# Substitutions in a nanobody designed against UPF0225 protein Deima_1782

Target, the bacterial UPF0225 protein Deima_1782: MSTFSASTYPPFKPCPCGSGRSYSACCAPRHDGSRPAETAEALMRSRYSAYVLNIEPYIRASWHPDTCPEDLLLNDGTKWLSLKITGTEAGGPDDERGTVSFDAMYHLHGRKRRLRERSEFTRLNGAWVYVDGVIS

Starting nanobody: DVQLVESGGGLVQPGGSLRLSCAASESISKGYILAWYRQGPGEQRELVAVIDSDGDPTYADSVKGRFTISRDNAKNMVYLLMSNLRPEDTAVYYCNRFPNGPWGQGTQVTVSS

Co-folded model of the target and the binder:
Amino acid sequence: MSTFSASTYPPFKPCPCGSGRSYSACCAPRHDGSRPAETAEALMRSRYSAYVLNIEPYIRASWHPDTCPEDLLLNDGTKWLSLKITGTEAGGPDDERGTVSFDAMYHLHGRKRRLRERSEFTRLNGAWVYVDGVIS
Amino acid sequence: DVQLVESGGGLVQPGGSLRLSCAASESISKGYILAWYRQGPGEQRELVAVIDSDGDPTYADSVKGRFTISRDNAKNMVYLLMSNLRPEDTAVYYCNRFPNGPWGQGTQVTVSS
């Protein structure tokens, strides 16, 4: 059983990923392993929520081992404010690959900024994992 | 991912200046948000400065007014000009693609009399 849950985040609060569902109904099952992400978009949302909630083990476990950085820095002063999925290509329940494009707003040292990325995903042993991103 | 290689570190006296360079393996003229980080002895790595694709910088409070980040897209270079250096600026300095690019070996800056 996976133990990647964020114990301090209330399960009834809106999910950080901005889906409009509660955390318990959206990304929490991905984080605790009870219902792994079924699509590339669901994985993207769960990874974003993990960045917001500082769940490093989940970020690593959901990253392709060939591309995962040796050292992740999650406590660098960045506050993630919002996520907007702007597009997907493939990445459905029956696909082996997919991409997810998104805008993420963040606050850093008194400045509000935007990250735009098209993230690539693939299956590894049946599970969706993040591979790499292209800044747009 | 883009490869970034740091250079320009060294030993400098308090109040001195030093310019760090970061060479990119591919064009940075479009899209990349680039940053300098540092890690002092026994400390956690921290963000020092970020420069977006438009050249708009953001600085940590501890270095604001003393450090300047810049980019030269034609040369695929990112720079950190450090002025009025203090002993607490002693660290290994890293250049990286914000927020989670791969880490290089960094360049050592030592501020000591």
């Amino acid at each position: 059983m996976s133990t990647f849950s964020a114990s301090t985040y209330p399960p009834f609060k809106p999910c950080p990923c901005g889906s409009g569902r509660s955390y318990s109904a959206c990304c929490a099952p991905r984080h605790d392993g009870s219902r792994p992400a079924e699509t590339a978009e669901a994985l993207m949302r769960s990874r974003y929520s993990a960045y917001v909630l500082n769940i490093e083990p989940y970020i690593r476990a959901s990253w392709h081992p060939d591309t995962c950085p040796e050292d992740l820095l999650l406590n660098d002063g960045t506050k993630w404010l919002s996520l907007k999925i702007t597009g997907t290509e493939a990445g459905g329940p029956d696909d082996e690959r997919g991409t997810v494009s998104f805008d993420a707003m963040y606050h850093l040292h008194g400045r509000k900024r935007r990250l735009r990325e098209r993230s690539e995903f693939t299956r590894l042993n049946g599970a969706w994992v993040y591979v790499d991103g292209v800044i747009s | 991912d883009v490869q970034l290689v740091e250079s320009g570190g060294g030993l400098v006296q308090p109040g001195g200046s030093l310019r760090l360079s970061c060479a990119a393996s591919e064009s940075i003229s479009k899209g990349y948000i680039l940053a300098w980080y540092r890690q002092g002895p026994g400390e956690q790595r921290e963000l020092v400065a970020v420069i977006d694709s438009d050249g708009d910088p953001t600085y940590a409070d501890s270095v604001k007014g003393r450090f300047t980040i810049s980019r030269d897209n034609a040369k695929n270079m990112v720079y950190l000009l450090m002025s009025n250096l203090r002993p607490e600026d002693t660290a290994v300095y890293y250049c990286n693609r914000f927020p989670n690019g791969p880490w290089g070996q960094g360049t050592q800056v030592t501020v000591s009399s």

Residues are numbered sequentially along each chain, without an antibody numbering scheme. All structures and outcomes came from prediction rather than measurement, and real binding may differ.

The site combined a basic strand (R111, R113), a hydrophobic patch (W80, Y106, L108, L115), a loop bearing D71 and L73, and the C-terminal stretch around I135. The binder's CDR2 faced the arginines, CDR3 covered the patch, CDR1 reached I135, and the framework met the loop. Each round modified the incumbent, the best design up to that point, and was compared with it.

## Round 1: G31D

G31, in the binder's CDR1, only grazed target I135. Given G31D, the binder was predicted to bind worse, and the starting design was retained. No reliable pose emerged. A carboxylate may be poorly suited to the nonpolar side chain of I135 and the nearby end of the target chain.

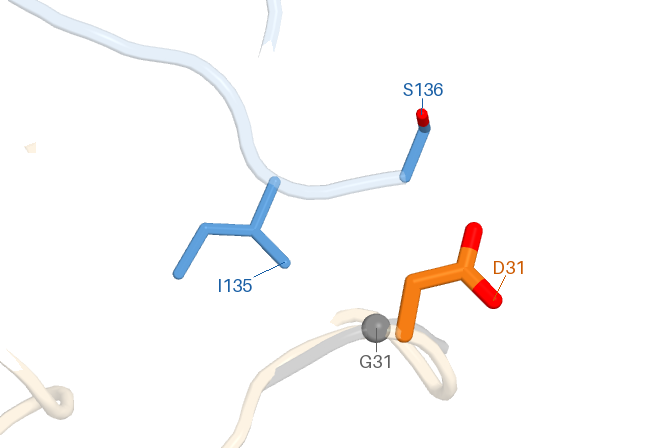
G31D near target I135 and S136, with the old side chain in gray, the new one in orange and target residues in blue. Throughout, dashed lines are the polar contacts of just the one model drawn; the description keeps to bonds found in a majority of the models.

## Round 2: T58D

T58, in CDR2, lay against target R111 and hydrogen-bonded to R113. Carrying T58D, the binder was expected to bind far worse than the incumbent, and the substitution was dropped. The model could not place it with confidence. Although the arginines might seem to invite an acid, binder D52 and D56 already paired with them, and further negative charge may have been hard to accommodate.

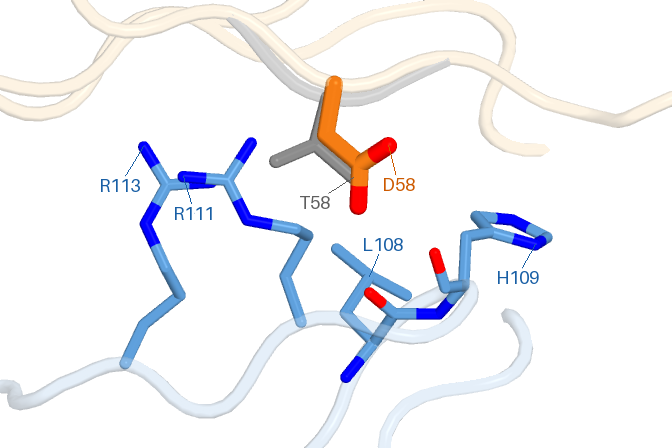
T58D laid onto the earlier design's pose, with target L108, H109, R111 and R113.

## Round 3: P99E

P99, in CDR3, rested on target W80 and L115. The P99E variant lost much of its predicted affinity and was discarded. Its pose was uncertain. Glutamate would bring charge into a hydrophobic patch and remove the backbone constraint of proline, and either could have been costly.

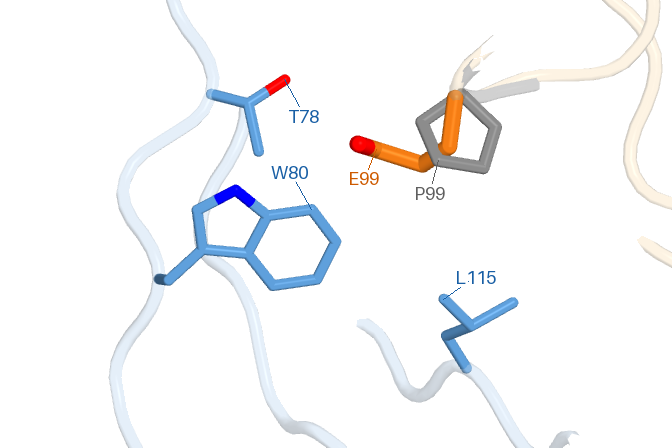
P99E laid onto the earlier design's pose, with target T78, W80 and L115.

## Round 4: D52S

D52, in CDR2, formed a salt bridge with target R113. Applied to this binder, D52S was predicted to be detrimental and was not kept. No dependable complex was obtained. Serine is shorter and uncharged, so loss of the ion pair was a plausible cause.

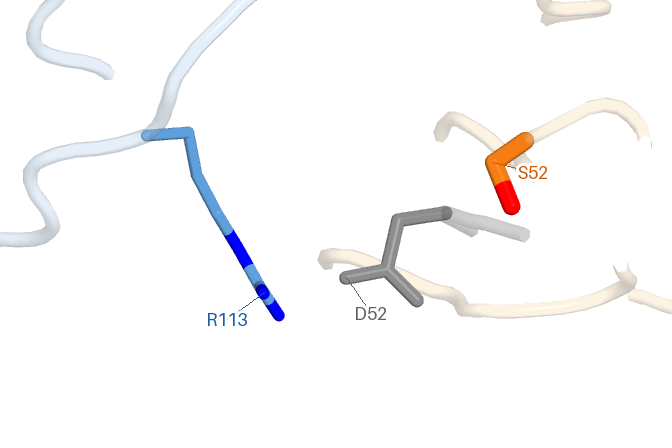
D52S beside target R113.

## Round 5: G31D and P99R

Binder G31 lay at the edge of target I135, and P99 sat on W80 and L115. With G31D and P99R together, the binder was predicted to bind worse, leaving the incumbent unchanged. The pose was again unresolved. G31D had been unfavorable alone, so the effect of P99R was unclear, but the arginine evidently did not rescue it.

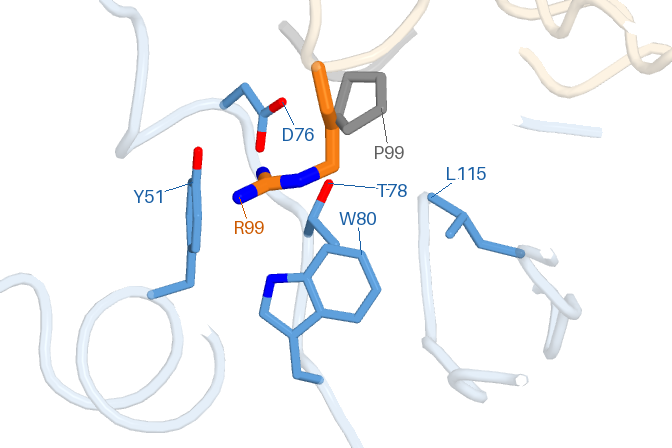
P99R with target Y51, D76, T78, W80 and L115.

## Round 6: T58S

T58S removed a methyl group from the CDR2 residue that contacted target R111 and R113. Carrying it, the binder was predicted to bind far better and became the incumbent.

S58 kept the hydrogen bond to R113 and both packed against and hydrogen-bonded to target H109. The backbone of binder Y59 also bonded to H109. Farther away, binder R97 gained a salt bridge with D132, and N100 settled against L72. The smaller side chain probably let CDR2 approach H109 while preserving a neutral hydroxyl.

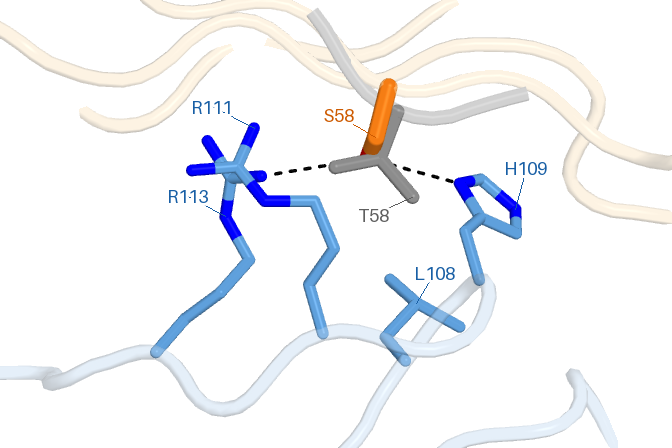
T58S with target L108, H109, R111 and R113.

## Round 7: N100Q

N100, in CDR3, touched target L72 and hydrogen-bonded to the L73 backbone. The N100Q variant roughly kept its predicted affinity and was not adopted. Q100 preserved the L73 bond but packed on Y51 and W63 instead. Binder R97 switched its salt bridge from D132 to E117, and the P57 backbone gained a bond to R113. The longer amide appeared to exchange contacts without net benefit.

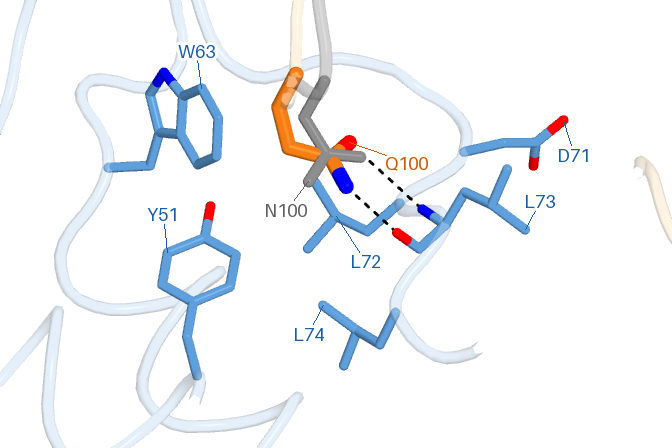
N100Q with target Y51, W63 and the D71–L74 loop.

## Round 8: G31L and S53T

G31 made marginal contact with target I135, while S53, in CDR2, had no stable partner. Together, G31L and S53T were predicted to be neutral, and neither was carried forward. L31 packed on target V134 and formed a main-chain hydrogen bond with I135, which T53 only brushed. Leucine suited this nonpolar stretch chemically, but the added contacts did not explain the unchanged outcome.

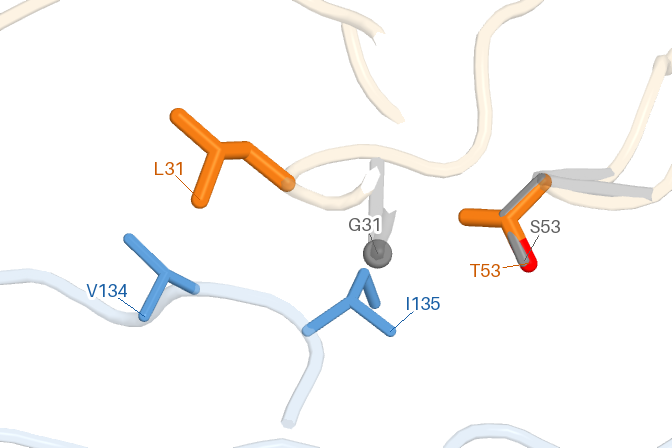
G31L and S53T near target V134 and I135, with the old binder laid onto the new pose.

## Round 9: N100T and G101K

In CDR3, N100 engaged target L72 and the L73 backbone, and G101 lightly touched P69. Given N100T and G101K, the binder was expected to bind far worse, and both were rejected. No credible pose was found. Threonine lacks the amide shared by asparagine and glutamine, and lysine may have disturbed a turn that needed glycine, but the effects could not be separated.

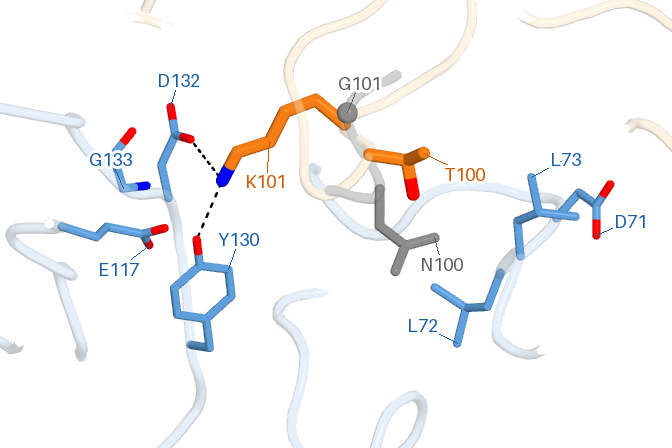
N100T and G101K with nearby target residues, including D71, L72, L73 and D132.

## Round 10: S58H

Binder S58 lay against target H109 and hydrogen-bonded to it and to R113. Carrying S58H, the binder was predicted to bind far worse than the incumbent, so serine stayed. The variant had no well-defined pose. With the threonine and aspartate results, this suggested a tight space that favored a small, neutral side chain.

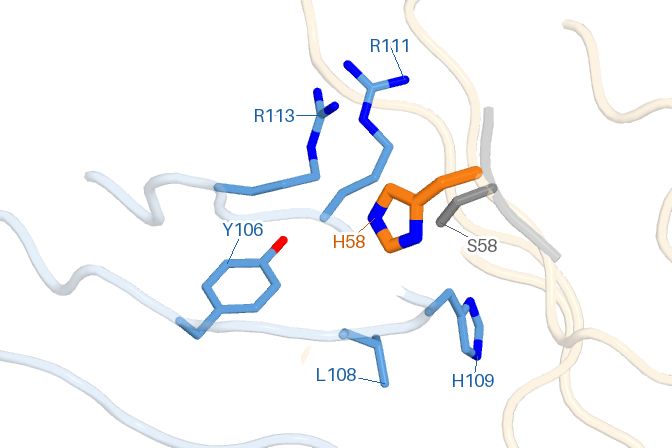
S58H with target Y106, L108, H109, R111 and R113.

## Round 11: P57L

P57, in CDR2, hydrogen-bonded to target R111 through its backbone. The P57L variant held about the same predicted affinity and did not replace the incumbent. L57 kept that bond, while binder D56 gained a salt bridge with R113 and R45 packed on L73. A contact made by the main chain would be expected to tolerate a different side chain.

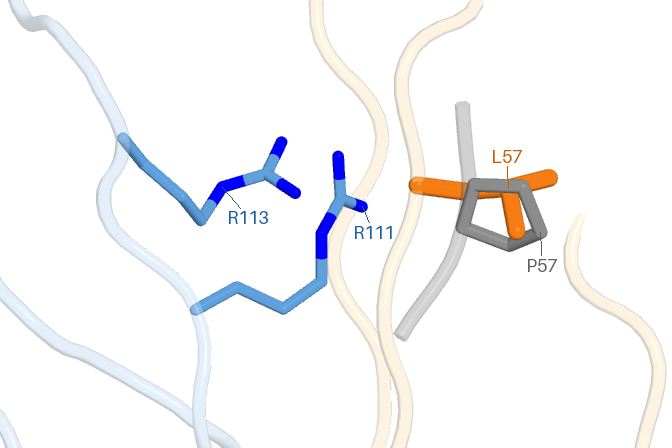
P57L beside target R111 and R113.

## Round 12: D52A and Y59K

In CDR2, D52 paired with target R113, and the Y59 backbone bonded to H109. Applied together, D52A and Y59K were predicted to be strongly detrimental and were discarded. The complex could not be modelled reliably. Removing an acid and adding a base both made CDR2 less complementary to the basic strand, although neither substitution was tested alone.

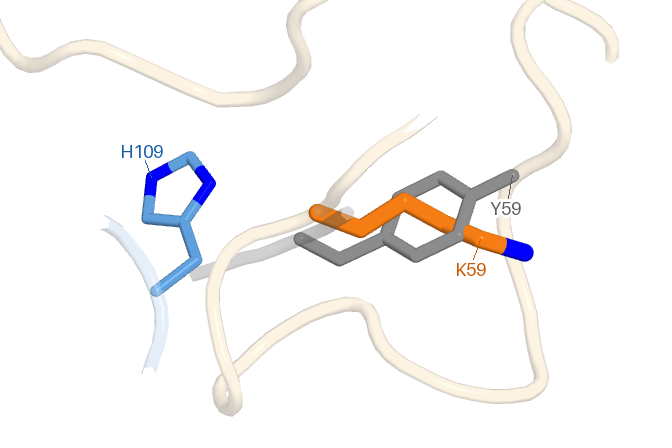
Y59K beside target H109.

## Round 13: Y32R and R97L

Y32, in CDR1, packed on target I135, and R97, in CDR3, formed a salt bridge with D132. With Y32R and R97L, the binder was expected to bind far worse, and the incumbent stood. No trustworthy pose resulted. The pair put charge at a nonpolar contact and a nonpolar group at a charged one, and either mismatch could have been responsible.

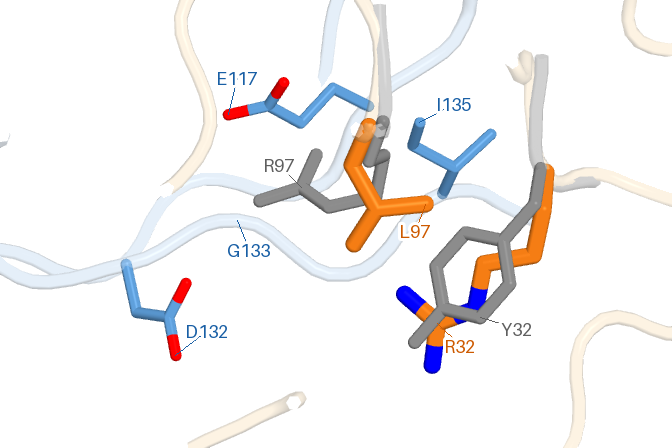
Y32R and R97L with target E117, D132, G133 and I135.

## Round 14: P57W

P57W placed a bulky ring on the CDR2 residue whose backbone bonded to target R111. Carrying it, the binder was predicted to bind like the incumbent, and proline was retained. W57 kept the backbone bond, though binder S58 lost its bond to R113. The indole made no evident contact, consistent with a side chain directed away from the target.

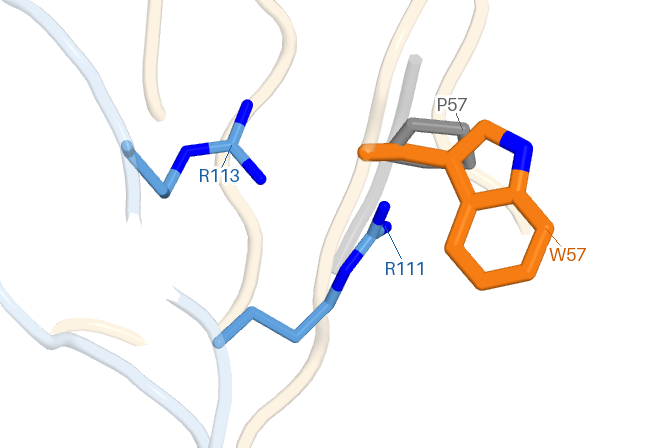
P57W beside target R111 and R113.

## Round 15: G31L and V50P

G31 skimmed target I135, and V50, in CDR2, packed on L108. The variant with G31L and V50P gained predicted affinity and became the incumbent.

L31 again packed on V134 and bonded to the I135 main chain, while P50 contacted H109. Binder D56 gained a salt bridge with R113. Contacts were lost between binder I33 and target L115, S58 and R113, and F98 and T78. Proline may have reshaped the base of CDR2, but V50P was never tested alone, so the gain could be assigned only to the pair.

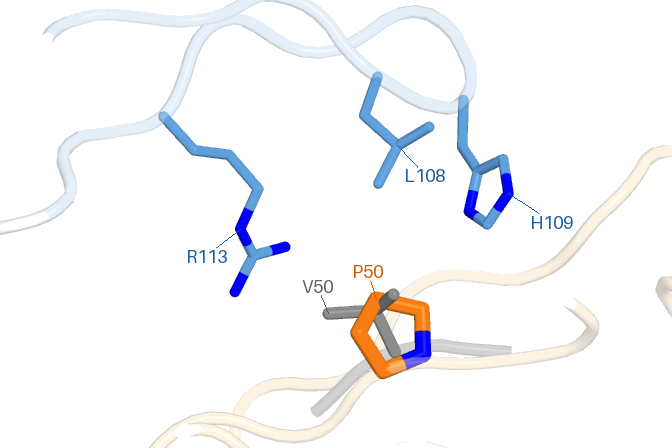
V50P with target L108, H109 and R113.

## Round 16: P57L

P57, whose backbone bonded to target R111, was replaced with leucine in the binder now containing L31 and P50. Here P57L was predicted to be beneficial and was carried forward.

The L57 backbone hydrogen-bonded to both R111 and R113. CDR1 also shifted: binder K30 took over the V134 and I135 contacts from L31, Y32 packed on L115, and I33 left I135. Releasing the proline constraint may have improved alignment with the target strand. Because P57L was neutral in round 11, its value appeared to depend on the other substitutions.

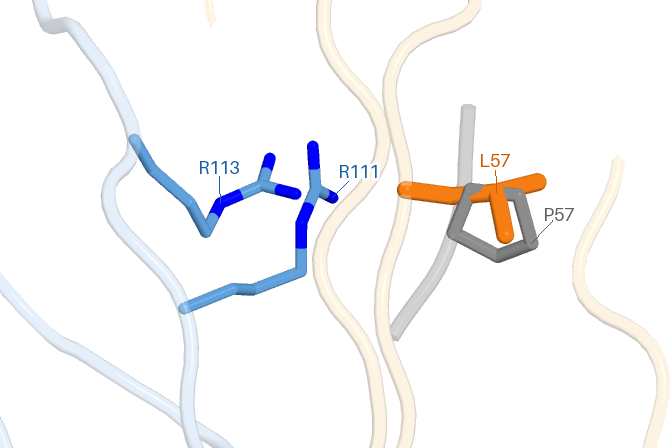
P57L with target R111 and R113.

## Round 17: D52T

By this stage, binder D52 made only slight contact with target R113. Given D52T, the binder was predicted to bind worse, and aspartate was kept. T52 had no persistent target contact. Binder K30 lost V134 and I135, and Y32 moved from L115 to S136, while F98 and P99 gained packing on L115. As with D52S, the loss of negative charge near R113 may have mattered, here even without a salt bridge.

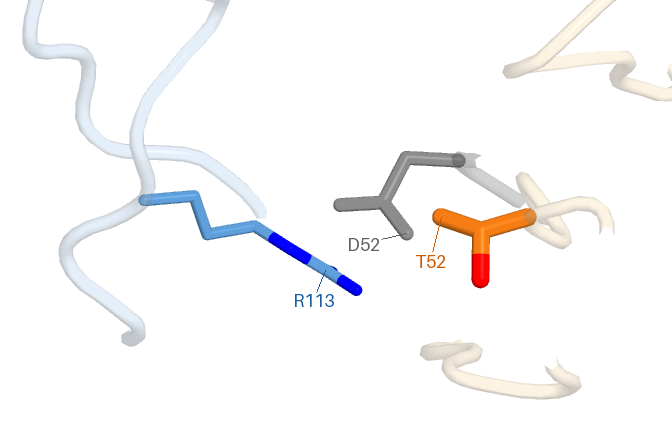
D52T beside target R113.

## Best design and requirements of the target

The best design, from round 16, carried G31L, V50P, P57L and T58S. It was predicted to bind far better than the starting nanobody, with a confidently modelled interface.

Final sequence: DVQLVESGGGLVQPGGSLRLSCAASESISKLYILAWYRQGPGEQRELVAPIDSDGDLSYADSVKGRFTISRDNAKNMVYLLMSNLRPEDTAVYYCNRFPNGPWGQGTQVTVSS

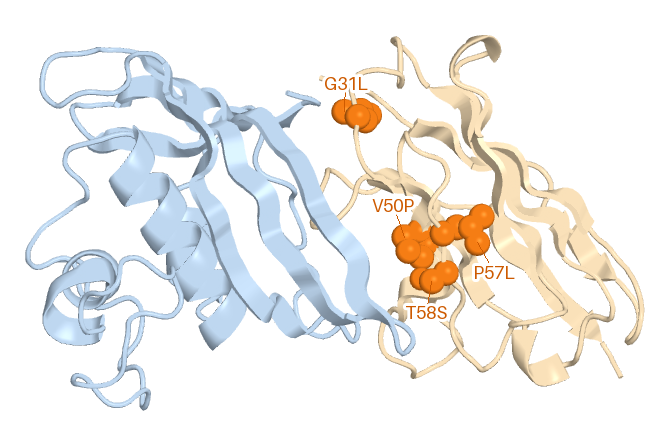
The final complex, with the target in pale blue, the binder in pale orange and side chains that differ from the start as orange spheres.

The predictions favored an acidic CDR2 against the target's arginines. Binder D56 paired with R111 and R113, D54 paired with R116, and every variant lacking D52 fared worse. The clearest single gain came from a small, neutral serine at position 58, beside target H109. Position 57 worked through its backbone, with leucine preferred once L31 and P50 were present.

Aromatic and nonpolar binder residues (Y32, I33, F98, P99) covered target W80, Y106, L115 and I135, while L47 and P50 covered L108. Around them, the models supported a basic residue at 97 for target D132, an amide at 100 for the L73 backbone, and framework packing on L73 by Y37, R45 and W103.

The predictions disfavored acids at binder positions 31, 58 and 99, histidine at 58, and removal of the charge at 52. The pairs N100T/G101K, D52A/Y59K and Y32R/R97L were also strongly disfavored, although the contribution of each member remained unresolved.